The target was a ribosomal protein N-acetylase, an acetyltransferase from Gammaproteobacteria, modelled with this sequence: MTADWTKVAVADHFMIQTSRLLIRPLTTQDQQLYLDLYTSTAVMAFIGPPLQLEKAKNSFQIALRLNAKVPFKRLFLAICRDNQPIGLCAINQWSAQLATVEVGLMLLPAWQGQGYGTEAKLALSQKVQQLFSGGQVWTQTNPNNKAAVQSNITAGYQADPIQSGIFWFKPD

The starting design was a helical minibinder of 71 residues: MDEELSARERVLFSILYFRGIDDLEAILALYKAFKEEFAEDDDEELSDEEIRRRVELLHRRLKAYKRAAEQ

The two are predicted to dock like this:
Amino acid sequence: MTADWTKVAVADHFMIQTSRLLIRPLTTQDQQLYLDLYTSTAVMAFIGPPLQLEKAKNSFQIALRLNAKVPFKRLFLAICRDNQPIGLCAINQWSAQLATVEVGLMLLPAWQGQGYGTEAKLALSQKVQQLFSGGQVWTQTNPNNKAAVQSNITAGYQADPIQSGIFWFKPD
Amino acid sequence: MDEELSARERVLFSILYFRGIDDLEAILALYKAFKEEFAEDDDEELSDEEIRRRVELLHRRLKAYKRAAEQ
């Protein structure tokens, strides 16, 4: 029996409180966070070339429009500590037919290495698994990004036994 | 074949392998489901001919992998 995922793919369902973090849909006030992430060489080191500023601004506007879709196909969420945006996480895609949901995460450099990425990743992955019933949650991580790979493992992900850089959320 | 699979094609490969899906028509249907999920993020679209070529590549590699794994 396949759940109707179009009914759960709504941005308002993704307000997540952890012990230290609030994860919430992007708002227009998150532009500087988005620009800081996507124009940073350090943040983008294992993803691709940093975006030029004007392209990053356009990308932010597109992200806001994607969040507003009902159902969404992609969702962009701010990760906040004490009302300070420190990063972004996302649902990059979902497929009810394949029963899969891809998640991703980026943190500003100053907030890396303190367990925030692991905490946010676990919380988002659990929420996605709860809402997208029967779905397998996965993430793509450059295998050379050793910190992110270890964070995946700590958050309950396991490496795909066939395909390098693919990790599946398998708590317990 | 020396063509690289995209990240999403690699995920599909693992799903096909572990669920035992090796029928060409079933693979085509699943590939099209993935393609529709990406269409709004890119201007580039694949023709039906290119989609079939990618599906045949996946099918061929899946069969080769299954054969090697059974040795």

The site on the target combined strand residues, including Gln93, Ser95, Trp138, Gln140, Ile166 and Trp168, with loops at Ala96 to Leu98 and Asp160 to Gln163. Helix 1 of the binder lay across the two tryptophans and reached both loops. Helix 2 met the stretch from Gln93 to Leu98, and Tyr65 of helix 3 rested on the target's Ile162.

All structures were computed, and every effect came from comparing predicted interfaces, not from measurement. Each candidate carried one replacement and was judged against the parent sequence, the best design up to that point.

## Candidate 1: A29T

Ala29, in binder helix 2, had no lasting contact with the target. With A29T, predicted affinity was essentially unchanged, and the parent sequence was kept. The threonine only grazed the target's Gln97, probably too far out on the rim for its extra methyl and hydroxyl groups to matter.

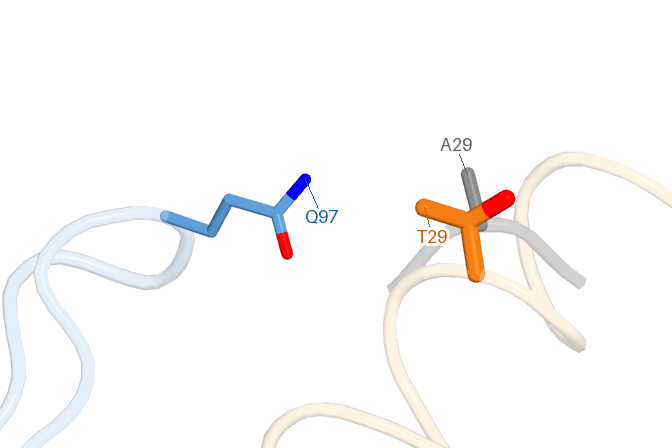
A29T beside the target's Gln97, with the old side chain in gray, the new one in orange and target residues in blue. Here and below, any dashes link polar atoms that lie close in one sampled model; the description keeps to bonds found in a majority of the models.

## Candidate 2: R10F

R10F put an aromatic ring in helix 1, where arginine had packed against the target's Gln163 and hydrogen-bonded to the backbone of Ser164. Predicted affinity decreased sharply, and the replacement was dropped. The model could no longer place the binder with confidence, so no new contacts could be assigned. A rigid ring with no hydrogen-bond donor may have been a poor match for this polar edge.

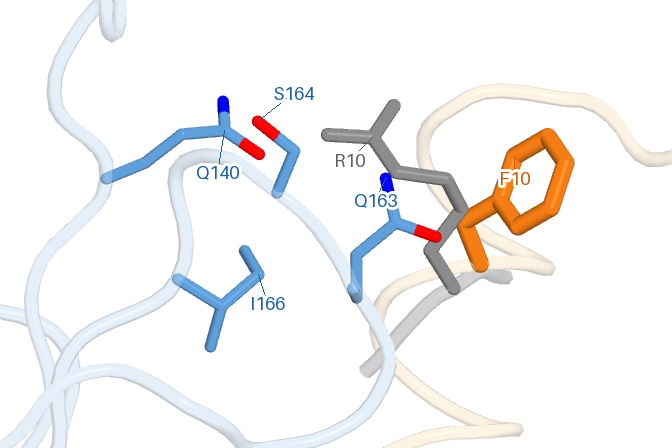
R10F with the target's Gln140, Gln163, Ser164 and Ile166.

## Candidate 3: A7E

Near the start of helix 1, Ala7 lightly brushed the target's Gln140 and Ile166. A7E decreased predicted affinity, and alanine stayed. The binding pose was again uncertain, leaving any explanation tentative, but a carboxylate would be costly to strip of water beside a hydrophobic residue such as Ile166.

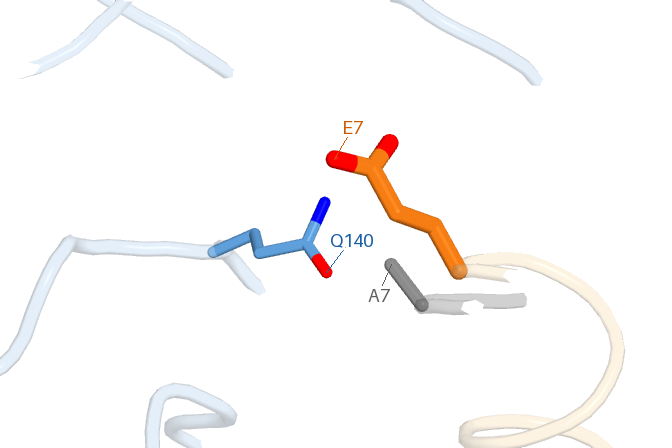
A7E near the target's Gln140.

## Candidate 4: F38Q

Phe38 of helix 2 packed against the target's Gln93. When F38Q was made, predicted affinity increased, and this candidate became the parent sequence. The glutamine held no steady contact with the target, so the contacts did not explain the gain. Possibly a flexible, polar side chain suited this margin better than a large ring.

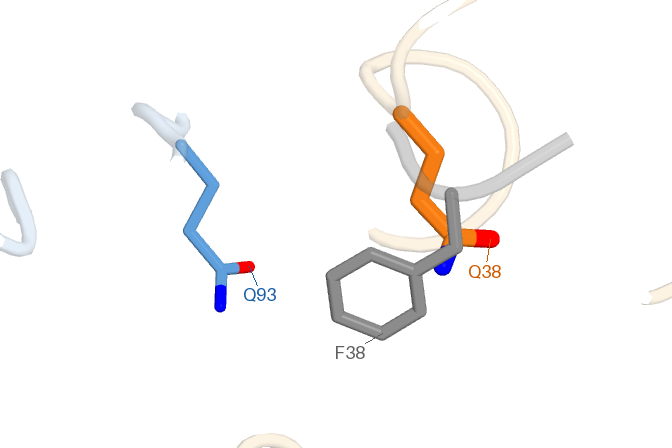
F38Q next to the target's Gln93.

## Candidate 5: L30T

L30T shortened a helix 2 side chain that had rested on the target's Gln97 and Leu98. The result was a decrease in predicted affinity, so leucine was retained. Threonine made only glancing contact with Leu98. Elsewhere, binder Arg10 gained a hydrogen bond to Gln163, while Arg8 stopped packing on Gln93. The smaller, more polar residue probably could not reach far enough to cover the target's leucine.

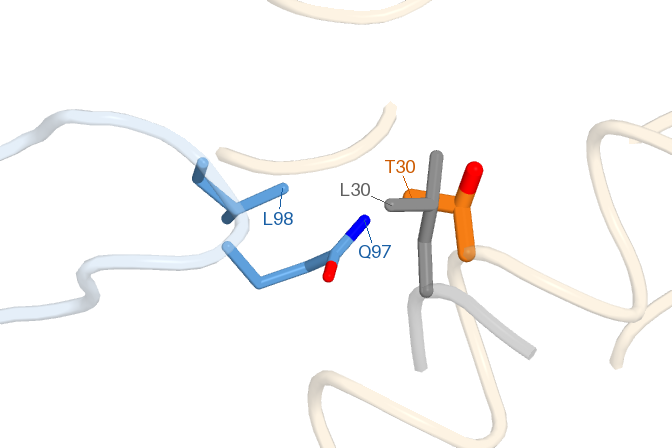
L30T with the target's Gln97 and Leu98.

## Candidate 6: Y17L

Tyr17, in helix 1, lay against the target's Ile162. Y17L exchanged its ring for a branched aliphatic chain, and predicted affinity decreased. The leucine scarcely reached Ile162, and binder Arg19 lost its hydrogen bond to the target's Gln136. Hydrophobic character alone was apparently insufficient without the reach and broad face of the ring. Tyrosine was kept.

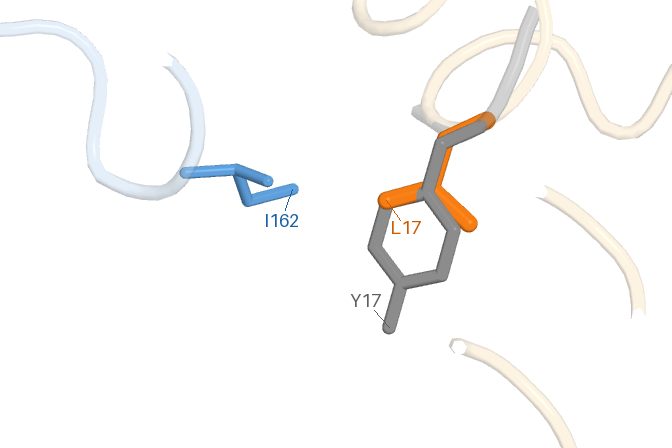
Y17L beside the target's Ile162.

## Candidate 7: E37K

E37K reversed a charge in helix 2. The glutamate had packed on the target's Ser95 and hydrogen-bonded both to that residue and to the backbone of Ala96 and Gln97. Predicted affinity stayed about level, and the parent sequence stood.

Lysine made no persistent target contact, and other interactions shifted. Binder Arg8 gave up its hydrogen bond to Gln93 but formed a salt bridge with the target's Glu102 and packed on Trp138. Binder Ala7 settled against Gln140, while binder Glu40 lost a salt bridge to the target's Lys69. The gains along helix 1 may have offset the losses along helix 2.

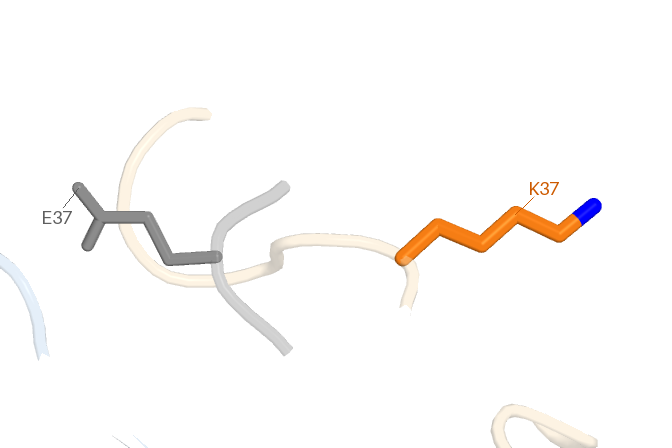
E37K, with the old binder laid onto the new pose and no target residue near enough to be drawn.

## Candidate 8: Q38W

Gln38 in helix 2 had no stable contact with the target when Q38W was tried. Predicted affinity decreased, and glutamine remained. Tryptophan found no steady partner either, so the contacts offered no explanation. Since phenylalanine had also fared worse than glutamine, this position seemed to disfavor bulky aromatic residues.

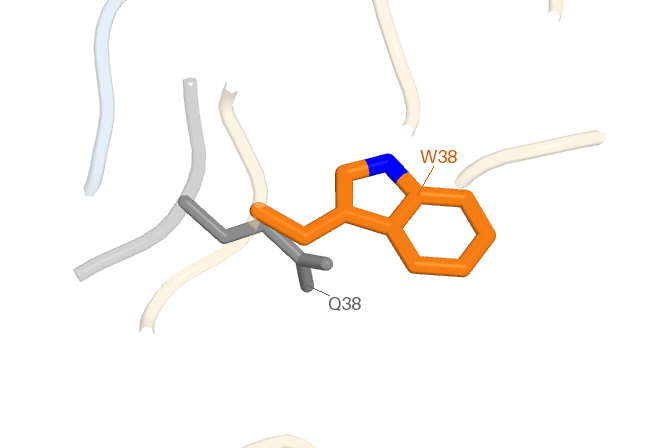
Q38W, with no target residue close enough to be drawn.

## Candidate 9: L30Y

L30Y enlarged the helix 2 residue that packed against the target's Gln97 and Leu98. This candidate showed a decrease in predicted affinity and was set aside. Tyrosine kept the contact with Gln97 but lost Leu98. Both a smaller and a larger residue had now weakened the contact with Leu98, suggesting that leucine's shape mattered here.

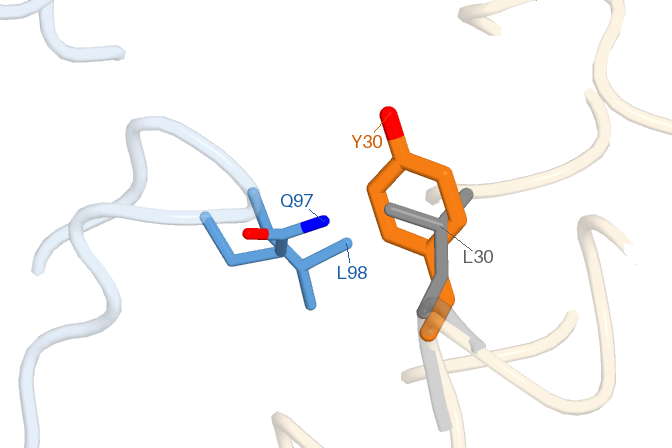
L30Y with the target's Gln97 and Leu98.

## Candidate 10: E37F

E37F placed a ring in helix 2 where glutamate had bonded to the target's Ser95 and the backbone of Ala96 and Gln97. Predicted affinity decreased, so Glu37 was kept. Phenylalanine packed on the target's Trp94 and Ser95 but formed no hydrogen bonds. Lysine had lost the same bonds at no net cost, so their absence was unlikely to be the whole reason. The ring may have covered polar groups without satisfying them, and it brought no compensating contacts along helix 1.

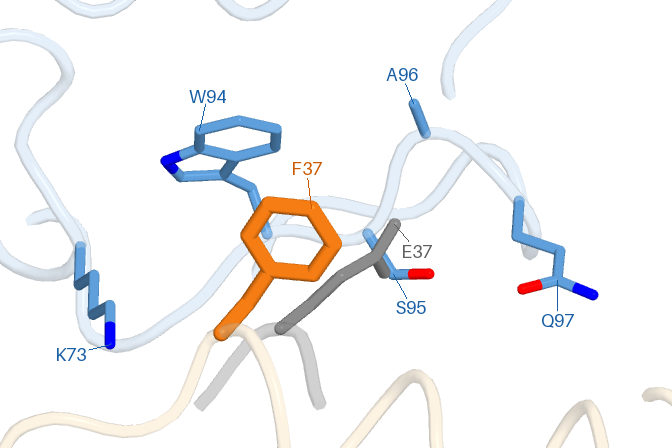
E37F among the target's Lys73, Trp94, Ser95, Ala96 and Gln97.

## Candidate 11: L12E

Leu12 of helix 1 packed against the target's Leu98. Introducing a charge with L12E decreased predicted affinity, and the replacement was not carried forward. The glutamate still lay on Leu98, and binder Glu37 gained packing against Ala96. The likely cost was chemical: a carboxylate that prefers water had taken the place of a hydrocarbon surface in a nonpolar contact.

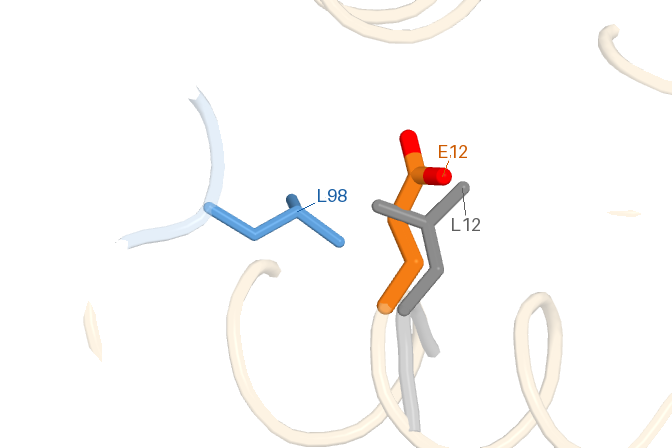
L12E against the target's Leu98.

## Candidate 12: I15S

Ile15, in helix 1, rested on the target's Trp168. With I15S came a decrease in predicted affinity, and isoleucine was retained. The serine hydrogen-bonded to the backbone of the target's Leu98, binder Arg19 bonded to the backbone of Gln97, and binder Ser14 moved against Trp168. However, binder Val11 lost its packing on Ile166 and Trp168, and Arg8 its packing on Gln93. The new hydrogen bonds apparently did not repay the loosening of the hydrophobic center.

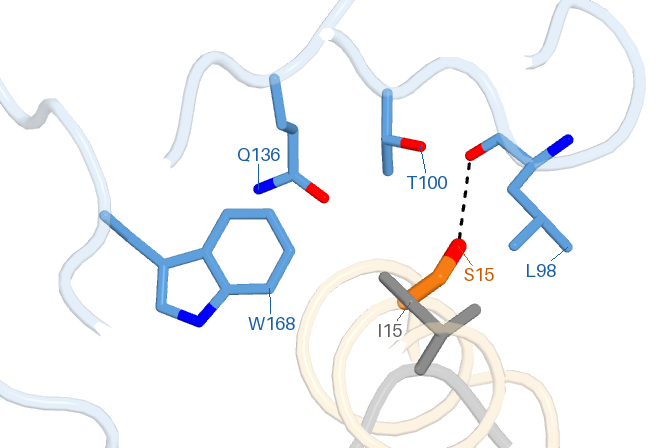
I15S with the target's Leu98, Thr100, Gln136 and Trp168.

## Candidate 13: R10K

In the parent sequence, Arg10 of helix 1 now hydrogen-bonded to the target's Gln140 and packed on Gln163. R10K, which preserved the positive charge, increased predicted affinity and was adopted. Lysine packed on both Gln163 and Ile166 and bonded to the backbone of Ser164, while binder Ala7 came to rest on Trp138 and Gln140. The slimmer side chain may have let this end of the helix sit closer while still supplying the donor that phenylalanine had lacked.

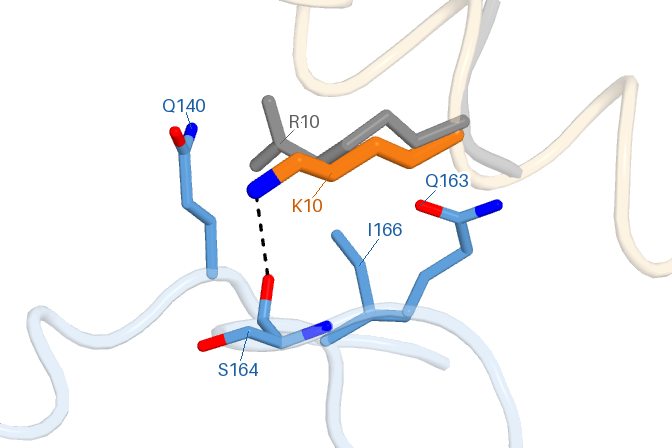
R10K with the target's Gln140, Gln163, Ser164 and Ile166.

## Candidate 14: A7I

A7I added bulk to helix 1 where alanine now packed on the target's Trp138 and Gln140. Predicted affinity increased, giving a new parent sequence. Isoleucine kept both contacts and extended to Ile166, and binder Phe18 gained packing on Trp168. In exchange, binder Lys10 lost its contacts with Ser164 and Ile166, and Arg8 no longer packed on Gln93. The branched hydrocarbon probably filled a largely nonpolar space that alanine had left open and glutamate had suited poorly.

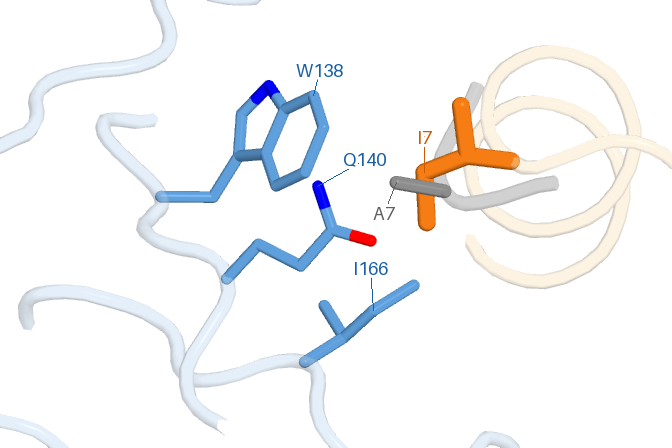
A7I against the target's Trp138, Gln140 and Ile166.

## Candidate 15: F34Y

F34Y added a hydroxyl to a helix 2 ring that lay on the target's Ser95 and Leu98. Predicted affinity hardly moved, and phenylalanine stayed. Tyrosine made the same contacts, although binder Arg8 lost its hydrogen bond to Gln93. The shared ring seemed to do the work, with the hydroxyl finding no target partner.

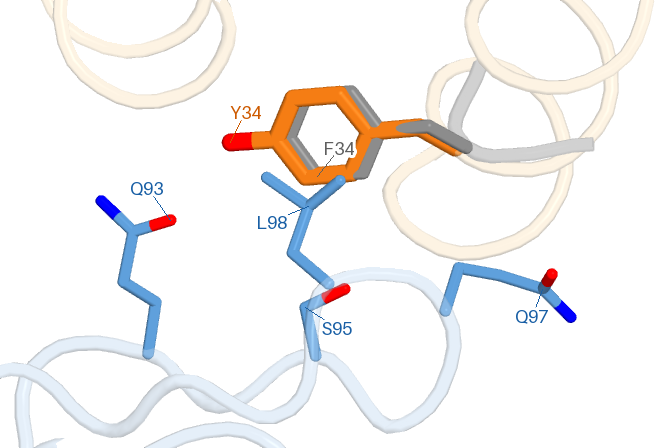
F34Y with the target's Gln93, Ser95, Gln97 and Leu98.

## Candidate 16: V11H

Val11 of helix 1 sat against the target's Trp138 and Trp168. V11H produced a large decrease in predicted affinity and was discarded. Histidine packed on Leu98, Thr100 and Trp138 and hydrogen-bonded to Thr100, but it left Trp168. Binder Ile7 also lost its hold on Trp138, Gln140 and Ile166. The larger, polar ring probably did not fit valine's space and pushed the start of the helix away.

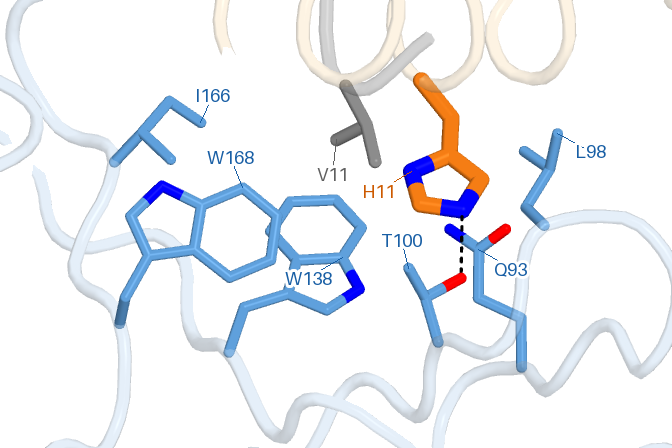
V11H among the target's Gln93, Leu98, Thr100, Trp138, Ile166 and Trp168.

## The resulting design

The best design was candidate 14, carrying F38Q, R10K and A7I: MDEELSIREKVLFSILYFRGIDDLEAILALYKAFKEEQAEDDDEELSDEEIRRRVELLHRRLKAYKRAAEQ

Its predicted affinity was far higher than that of the starting design, and its interface was modelled with confidence. In this model Gln38 hydrogen-bonded to the backbone of the target's Trp94, a contact not seen consistently when the replacement was introduced.

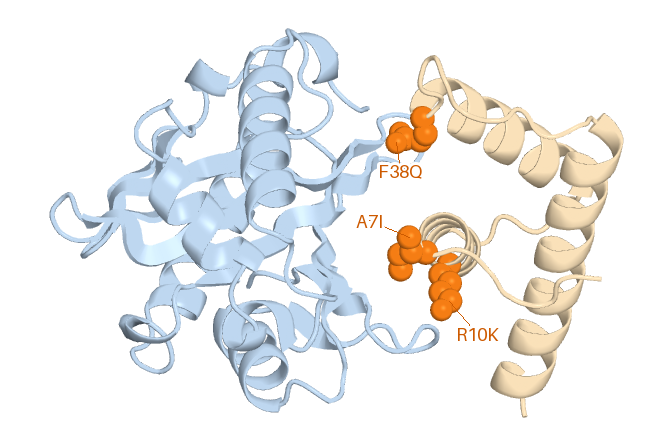
The whole final complex, with the target in pale blue, the binder in pale orange and the side chains that differ from the start as orange spheres.

## What the target wanted

The predictions favored nonpolar, branched side chains along helix 1: Ile7, Val11 and Ile15 of the binder, covering the target surface around Trp138, Ile166 and Trp168. Around the target's Leu98, they favored leucine at binder positions 12 and 30 and accepted either phenylalanine or tyrosine at 34. At binder position 17, tyrosine served better than leucine against Ile162. The binder's Ser14 and Arg19 supplied hydrogen bonds to the target's Asp160, Gln136 and Leu98 backbone, though neither was varied.

At the edges, the predictions favored flexible, polar residues: lysine at binder position 10, glutamine at 38, and either glutamate or lysine at 37. They disfavored the aromatic rings tried at those positions, a negative charge at 7 or 12, a marked change of size at 30, and polar residues at 11 or 15, even when those residues made new hydrogen bonds.